# Designing a nanobody against an E. coli flavodoxin reductase

The target was the FAD-binding FR-type domain of Escherichia coli flavodoxin/ferredoxin-NADP reductase.

Target sequence: ADWVTGKVTKVQNWTDALFSLTVHAPVLPFTAGQFTKLGLEIDGERVQRAYSYVNSPDNPDLEFYLVTVPDGKLSPRLAALKPGDEVQVVSEAAGFFVLD

Starting nanobody, numbered sequentially along the chain: EVQLVESGGGLVQPGGSLRLSCAASGRTFLINAMAWYRQAPGKGRELVAGITRGGSTKYADSVKGRFTISRDNAKNTLYLQMNSLRPEDTAVYYCVARVQPILTIDLSDEDFFDYWGQGTLVTVSS

Co-folded model of the target and the binder:
């Protein structure tokens, strides 16, 4: 998969476990509800997980809602990012709607 | 936090059956999807079967018609009924769960799953 560098523009905590991350990155066009992957380099290795876009596809402010997994490698570090920090984003989105 | 504990693995002859169980505990109301993955010796991890909170399922082609995934929400337990077992089904089987919000999913993408159990070994041999 092709990765692009995203720049964090906002991190907002909603609860002690739920936060949102807003990112600007040159991703390919996608449709509402699709997911991408976010990644960080940790100890020389990219650690990555899949997250749904919650922004509309024509909004350049990419937005993700995340739950912090306390023992996880990635989501706690995503929650600690600050505006201006970098995050890697897969350029091509995937997925079909799965309604609950 | 969520904990996943698999059971039910063992040695079985080809053509036999096993039922795997995965007991989920902790903040299980956060779970949006669960699946069984397996890893055979010398191979990568692959999806066996997955199920979403809404009940949508996906099976690997190699197990369709032989394996059935199911979930008992009252017991917070995921099951995998494995029939007509073959030697190539030999693997460590992992219960996995996603707690991140979900709009779309690819159950065959292991990067979706936040929690992984310890694994249970299934050996299919004469």
């Amino acid at each position: 998969a092709d990765w692009v560098t995203g720049k964090v523009t906002k991190v907002q905590n909603w609860t002690d476990a739920l936060f949102s991350l807003t990112v600007h990155a040159p991703v390919l066009p996608f449709t509402a509800g699709q997911f991408t992957k976010l990644g960080l380099e940790i100890d020389g290795e990219r650690v990555q997980r899949a997250y749904s876009y919650v922004n509309s596809p024509d909004n350049p402010d990419l937005e993700f809602y995340l739950v912090t997994v306390p023992d996880g490698k990635l989501s706690p570090r995503l929650a600690a990012l600050k505006p201006g920090d970098e995050v890697q984003v897969v350029s091509e989105a995937a997925g079909f709607f799965v309604l609950d | 936090e969520v904990q996943l504990v698999e059971s039910g693995g063992g040695l079985v002859q080809p053509g036999g059956s096993l039922r795997l169980s995965c007991a989920a505990s902790g903040r299980t109301f956060l779970i949006n999807a669960m699946a069984w993955y397996r890893q055979a010796p010398g191979k990568g991890r692959e999806l066996v079967a997955g199920i979403t909170r809404g009940g949508s399922t996906k099976y690997a082609d190699s197990v369709k018609g032989r394996f059935t995934i199911s979930r008992d929400n009252a017991k917070n337990t995921l099951y995998l009924q494995m029939n007509s077992l073959r030697p190539e089904d030999t693997a460590v089987y992992y219960c996995v769960a996603r707690v991140q919000p979900i709009l779309t999913i690819d159950l065959s993408d292991e990067d979706f799953f936040d929690y992984w159990g310890q694994g249970t070994l299934v050996t299919v041999s004469s």

All structures and binding outcomes described here were predicted by computer, not measured.

1. The first variant carried Asp111Val, in the binder's CDR3 loop. The aspartate lay against target Lys37, Gln48 and Arg49, with a salt bridge to the lysine and a hydrogen bond to the glutamine. The variant came out behind the starting design in the prediction. Valine kept a backbone hydrogen bond to target Ala50 but lost both polar side-chain interactions and the Arg49 contact, suggesting that this spot favors a carboxylate.

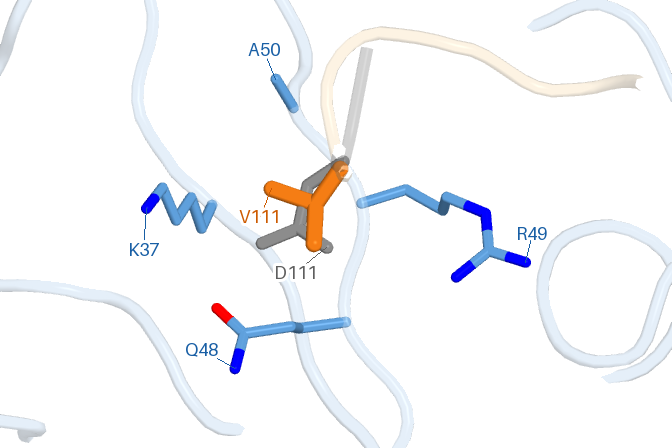
Asp111Val beside target Lys37, Gln48, Arg49 and Ala50, with the old side chain in gray, the new one in orange and target residues in blue. These views use one predicted model apiece and draw its polar contacts as dashes; the text follows the consensus of the predictions, so the two can differ.

2. Ile102Val + Leu107Ala shortened two CDR3 side chains. Ile102 only grazed target Ser52, and Leu107 had no lasting contact with the target. The prediction put this variant behind. Neither position changed its contacts, but binder Thr104 and Ile105 lost their packing against target Phe97 and Val98, so the larger residues may have supported the loop's shape.

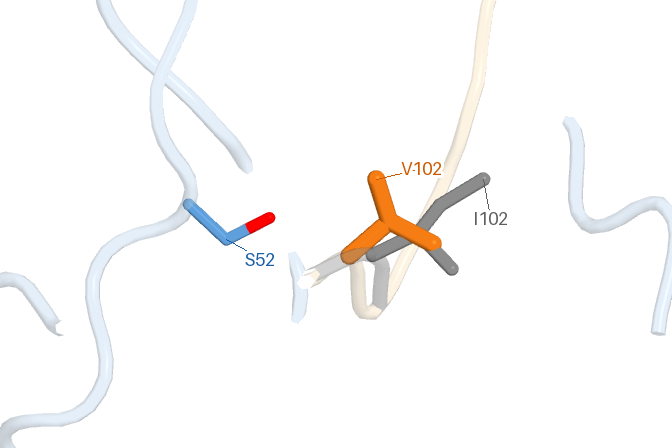
Ile102Val next to target Ser52.

3. Leu103Asn + Thr104Tyr + Ile105Leu rewrote the middle of CDR3. Leu103 touched target Gly33 and Ser52, and Ile105 touched target Val98. Thr104 hydrogen-bonded to the backbone of target Gly33 and rested against Gly95, Phe96 and Phe97. The combination fell behind in the prediction. Asn103 added hydrogen bonds to target Ser52 and Tyr53, but Tyr104 lacked the Gly33 bond and Leu105 made only glancing contact. The losses may have outweighed the gains, though no single mutation could be blamed.

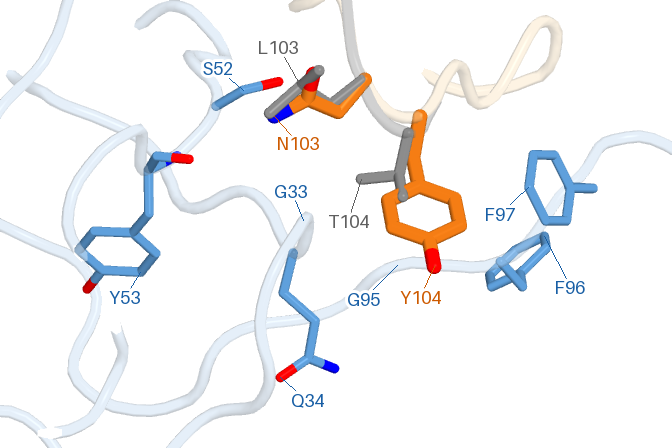
Thr104Tyr and Leu103Asn among target Gly33, Ser52, Tyr53, Phe96 and Phe97.

4. Thr104Met changed only the threonine lodged between target Gly33 and the Gly95 to Phe97 stretch. It came out ahead in the prediction and became the best design so far. Methionine kept that packing, reached target Gln34 and bonded to Gly33 through its own backbone. Its flexible side chain probably fitted these loops well enough to make up for the missing hydroxyl.

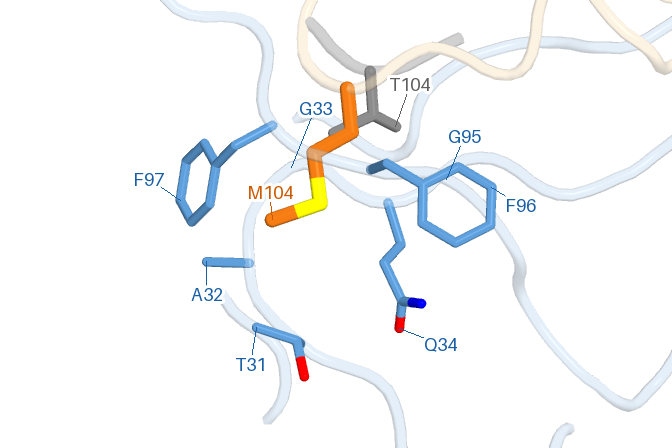
Thr104Met between target Thr31 to Gln34 and Gly95 to Phe97.

5. Phe29Ser + Met104Thr replaced a CDR1 residue with no stable target contact and restored the threonine beside target Gly33. The prediction placed the pair ahead, making it the best design so far. Ser29 stayed off the target, while Thr104 kept methionine's contacts and regained its side-chain bond to Gly33. Only Phe29Ser now separated this design from the start, which pointed to an indirect benefit that its own contacts did not explain.

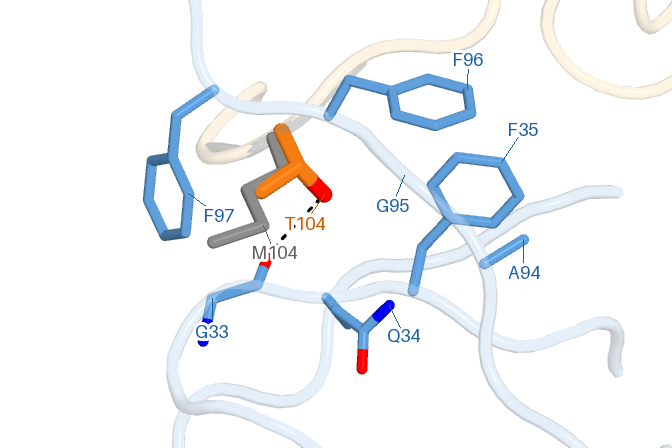
Met104Thr with target Gly33 to Phe35 and Ala94 to Phe97.

6. Ile102Val + Leu107Ala was tried again, now alongside Ser29. As before, Ile102 brushed target Ser52 and Leu107 had no regular partner. This time the pair finished far behind in the prediction. Binder Thr104 lost its backbone-to-backbone bond with target Gly33, and Ser56 in CDR2 let go of target Val98 and Asp100, again suggesting an effect transmitted through loop shape.

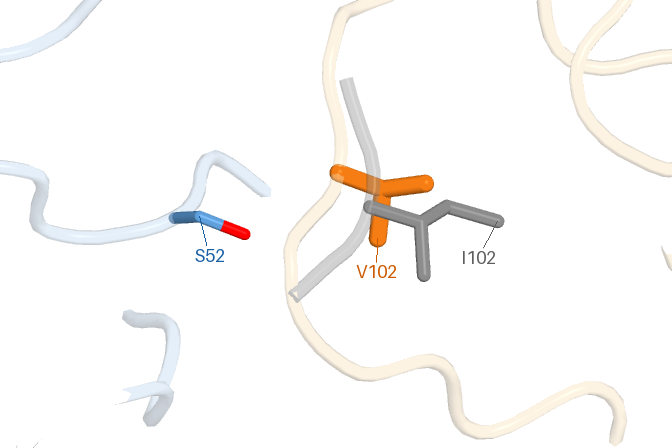
Ile102Val beside target Ser52.

7. Val99Trp enlarged a CDR3 residue that sat against target Val67. In the prediction it trailed the best design so far by a wide margin. Tryptophan lay on target Val69 and Pro70 instead, while binder Leu103 and Thr104 lost interactions with target Gly33. The ring was probably too bulky for valine's place and displaced the loop.

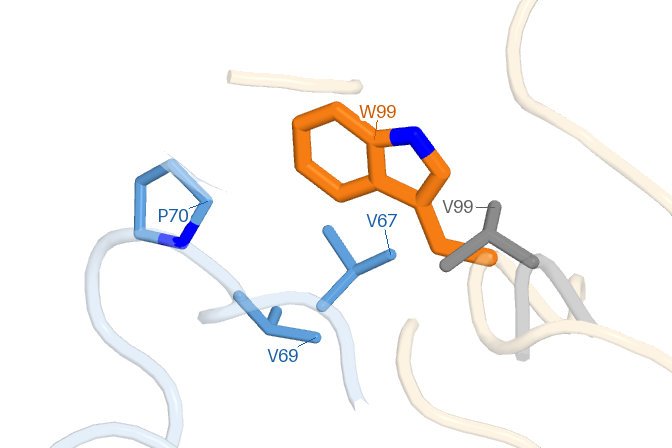
Val99Trp with target Val67, Val69 and Pro70.

8. Phe112Met removed a CDR3 ring that rested on target Phe35. This mutation came out behind in the prediction. Methionine still reached Phe35 and also touched target Ala50, but binder Thr104 lost some of its hold on target Gly33 and Gln34. A rigid ring against another aromatic ring may have positioned CDR3 better than a flexible chain.

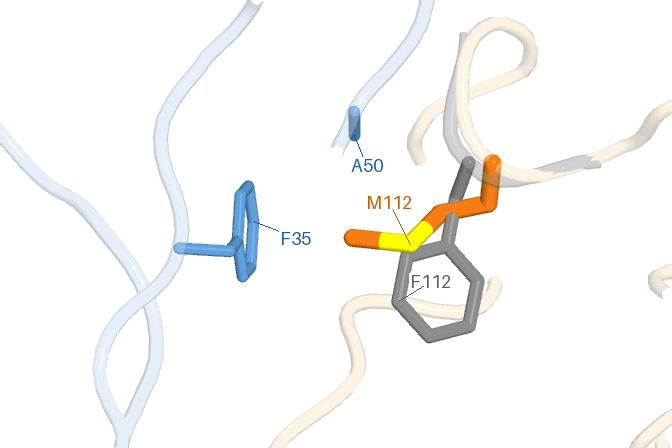
Phe112Met against target Phe35 and Ala50.

9. Ile102Val + Leu103Gly + Leu107Ala combined the earlier pair with removal of the leucine side chain touching target Gly33 and Ser52. The prediction left it far behind. Gly103 formed a backbone hydrogen bond to Ser52, but binder Thr104 no longer packed against Gly33, and binder Ser56 lost target Val98 and Asp100. Trimming all three side chains may have left the loop poorly supported.

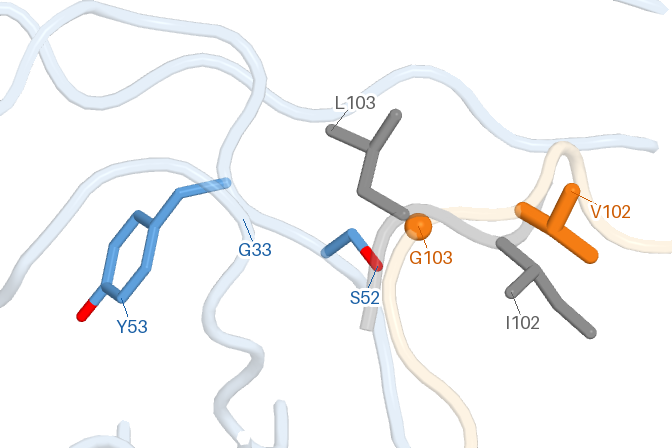
Leu103Gly and Ile102Val near target Gly33, Ser52 and Tyr53.

10. Leu30Ser + Ile102Val altered a CDR1 leucine without a steady target partner and the isoleucine skimming target Ser52. The variant landed behind in the prediction. Neither new residue gained a contact, and binder Thr104 loosened at target Gly33. Contacts at the mutated positions offered no explanation.

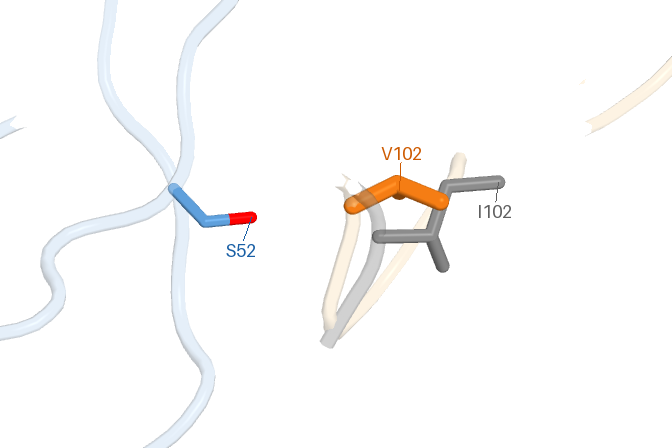
Ile102Val alongside target Ser52.

11. Gly54Arg + Arg98Ala + Phe112Leu spanned CDR2 and CDR3. Gly54 had grazed target Asp100, Arg98 had hydrogen-bonded to the backbone of target Ala50, and Phe112 had leaned on target Phe35. Together they came out far behind in the prediction. Arg54 reached target Phe97, but Ala98 made no lasting contact and Leu112 left Phe35. Losing these CDR3 anchors was a plausible cause, although the mutations' effects could not be separated.

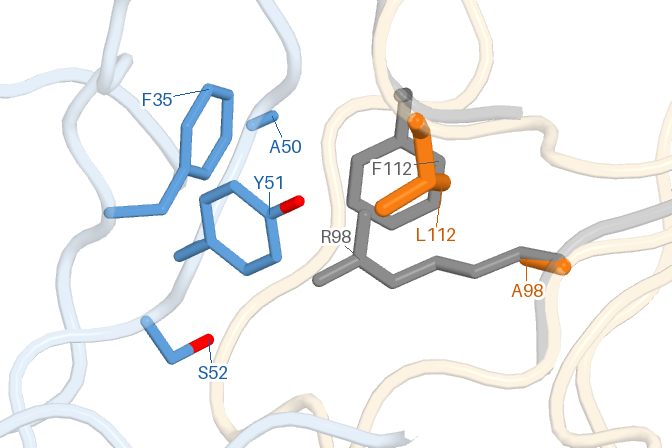
Arg98Ala and Phe112Leu with target Phe35, Ala50, Tyr51 and Ser52.

12. Ile102Asn put a polar side chain where isoleucine had scarcely met target Ser52. It dropped far behind in the prediction. Asparagine hydrogen-bonded to Ser52 and packed against target Tyr51, yet binder Leu103 lost target Gly33, and binder Ser56 lost target Val98 and Asp100. The new bonds may have pulled the loop out of a better overall fit.

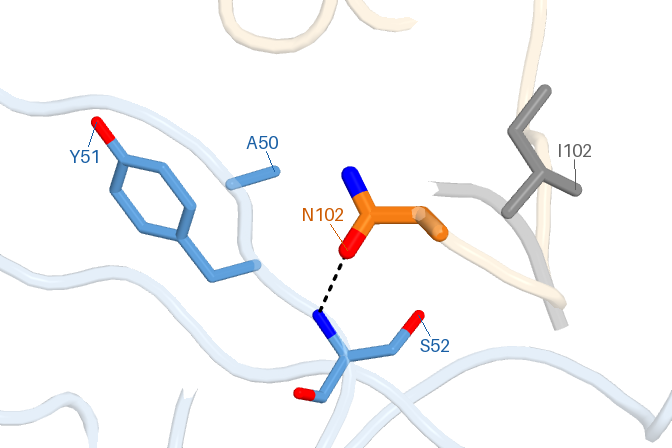
Ile102Asn beside target Ala50, Tyr51 and Ser52.

13. Ser56Gly + Thr104Gly + Ile105Leu changed residues along the target's C-terminal stretch. Ser56 contacted target Val98 to Asp100, Thr104 bridged target Gly33 and Gly95 to Phe97, and Ile105 touched target Val98 and paired backbones with target Phe96. The predicted result was far behind the best design so far. Both glycines gave up their predecessors' packing, and Leu105 shifted to target Phe97 and Leu99 without the backbone bond. The grip on this stretch had probably loosened.

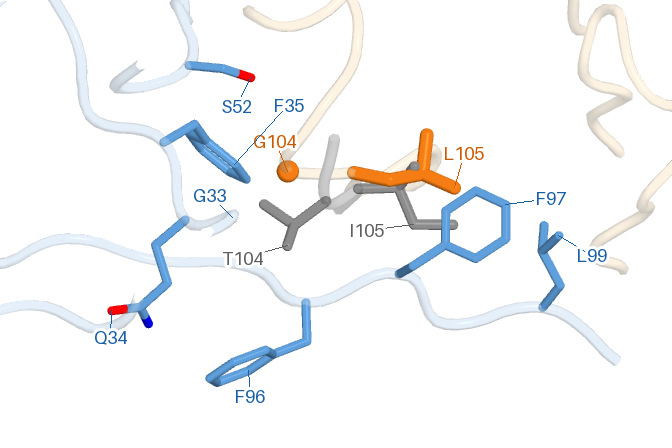
Thr104Gly and Ile105Leu with target Gly33 to Phe35, Ser52, Phe96, Phe97 and Leu99.

14. Ala33Val + Ile102Val + Leu103Gly enlarged a CDR1 residue with no stable target contact and trimmed the CDR3 pair near target Ser52, of which Leu103 also touched target Gly33. The variant edged slightly ahead in the prediction and became the best design so far. Gly103 bonded to Ser52 through its backbone, and binder Thr104 gained hydrogen bonds to the backbones of target Phe35 and Ala94. Unlike variant 9, this binder had Val33 and kept Leu107. Either or both may have supported the trimmed loop from outside the interface.

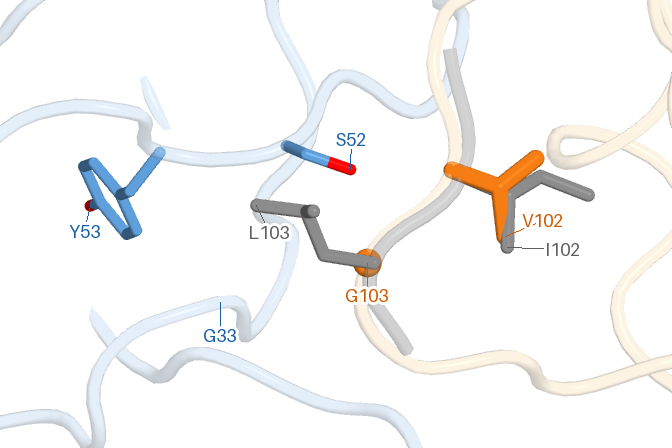
Leu103Gly and Ile102Val beside target Gly33, Ser52 and Tyr53.

15. Thr104Arg + Ser108Asp + Phe112Met replaced the threonine bonded to target Gly33, Phe35 and Ala94, a serine with no regular partner, and the ring on target Phe35. The prediction put it behind. Met112 retained Phe35 and Asp108 found no partner. Arg104 bonded to the backbone of target Ala32 but lost threonine's side-chain bonds and its packing against target Phe96 and Phe97. A charged residue may have suited those rings poorly, though Phe112Met had already fallen behind alone.

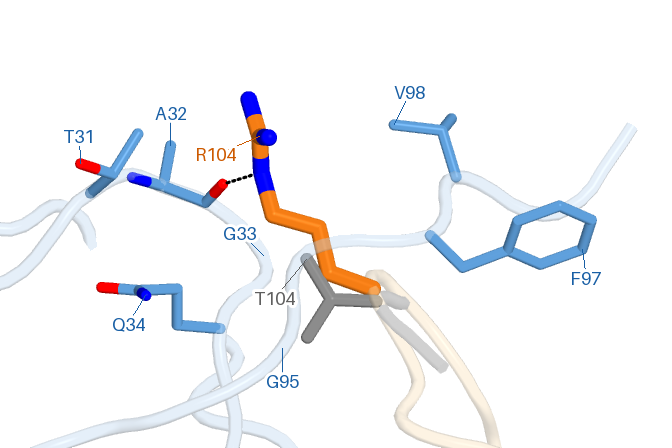
Thr104Arg among target Thr31 to Gln34, Gly95, Phe97 and Val98.

16. Val102Ile + Gly103Arg + Phe112Met changed the valine grazing target Ser52, the glycine bonded to that serine, and the ring on target Phe35. This variant came out far behind in the prediction. Arg103 kept the backbone bond and lay against target Gly33, Ser52 and Val54, but binder Thr52 and Ser56 lost their hydrogen bonds to target Asp100. The added bulk may have shifted the binder, with Met112 possibly contributing.

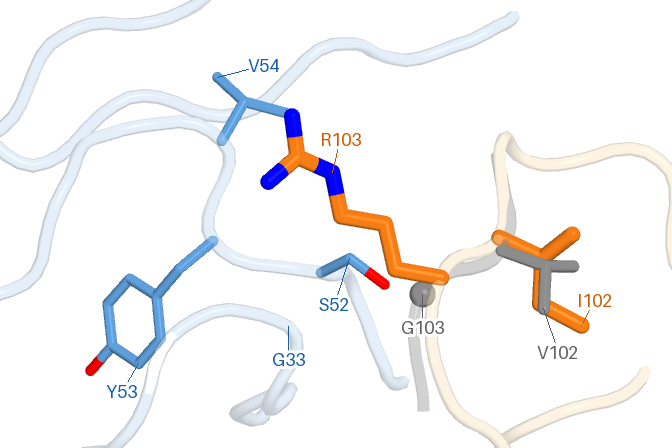
Gly103Arg and Val102Ile near target Gly33, Ser52, Tyr53 and Val54.

The best design overall was variant 14, carrying Phe29Ser + Ala33Val + Ile102Val + Leu103Gly. It came out far ahead of the starting design in the prediction, with a confidently modelled interface.

Final sequence: EVQLVESGGGLVQPGGSLRLSCAASGRTSLINVMAWYRQAPGKGRELVAGITRGGSTKYADSVKGRFTISRDNAKNTLYLQMNSLRPEDTAVYYCVARVQPVGTIDLSDEDFFDYWGQGTLVTVSS

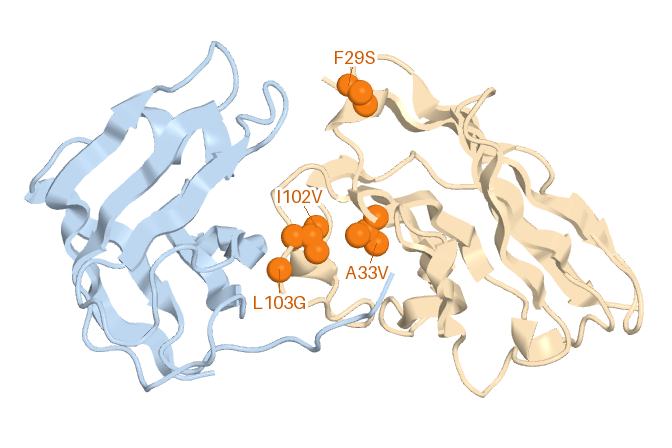
The final complex, with the target in pale blue, the binder in pale orange and side chains that differ from the start as orange spheres.

The predictions favored an interface carried by CDR3, with an acidic residue at 111 facing target Lys37, an aromatic ring at 112 on target Phe35, and a small hydrophobic residue at 99 on target Val67. Position 104 suited threonine, which bonded to the target backbone, or methionine, which packed against the same loops. The best design also kept Arg98 bonded to target Ala50, Ile105 on target Val98, and the CDR2 hydroxyls of Thr52 and Ser56 on target Asp100, though none was tested alone. Away from the target, serine was favored at binder position 29. Val102 and Gly103 came out ahead only alongside Val33 and Leu107.

The predictions disfavored valine at binder position 111, tryptophan at 99, asparagine at 102 and methionine at 112, as well as combinations that shortened Leu107 or put tyrosine, glycine or arginine at 104. New local contacts generally did not pay when the binder also lost part of its hold on target Gly33 or the C-terminal stretch.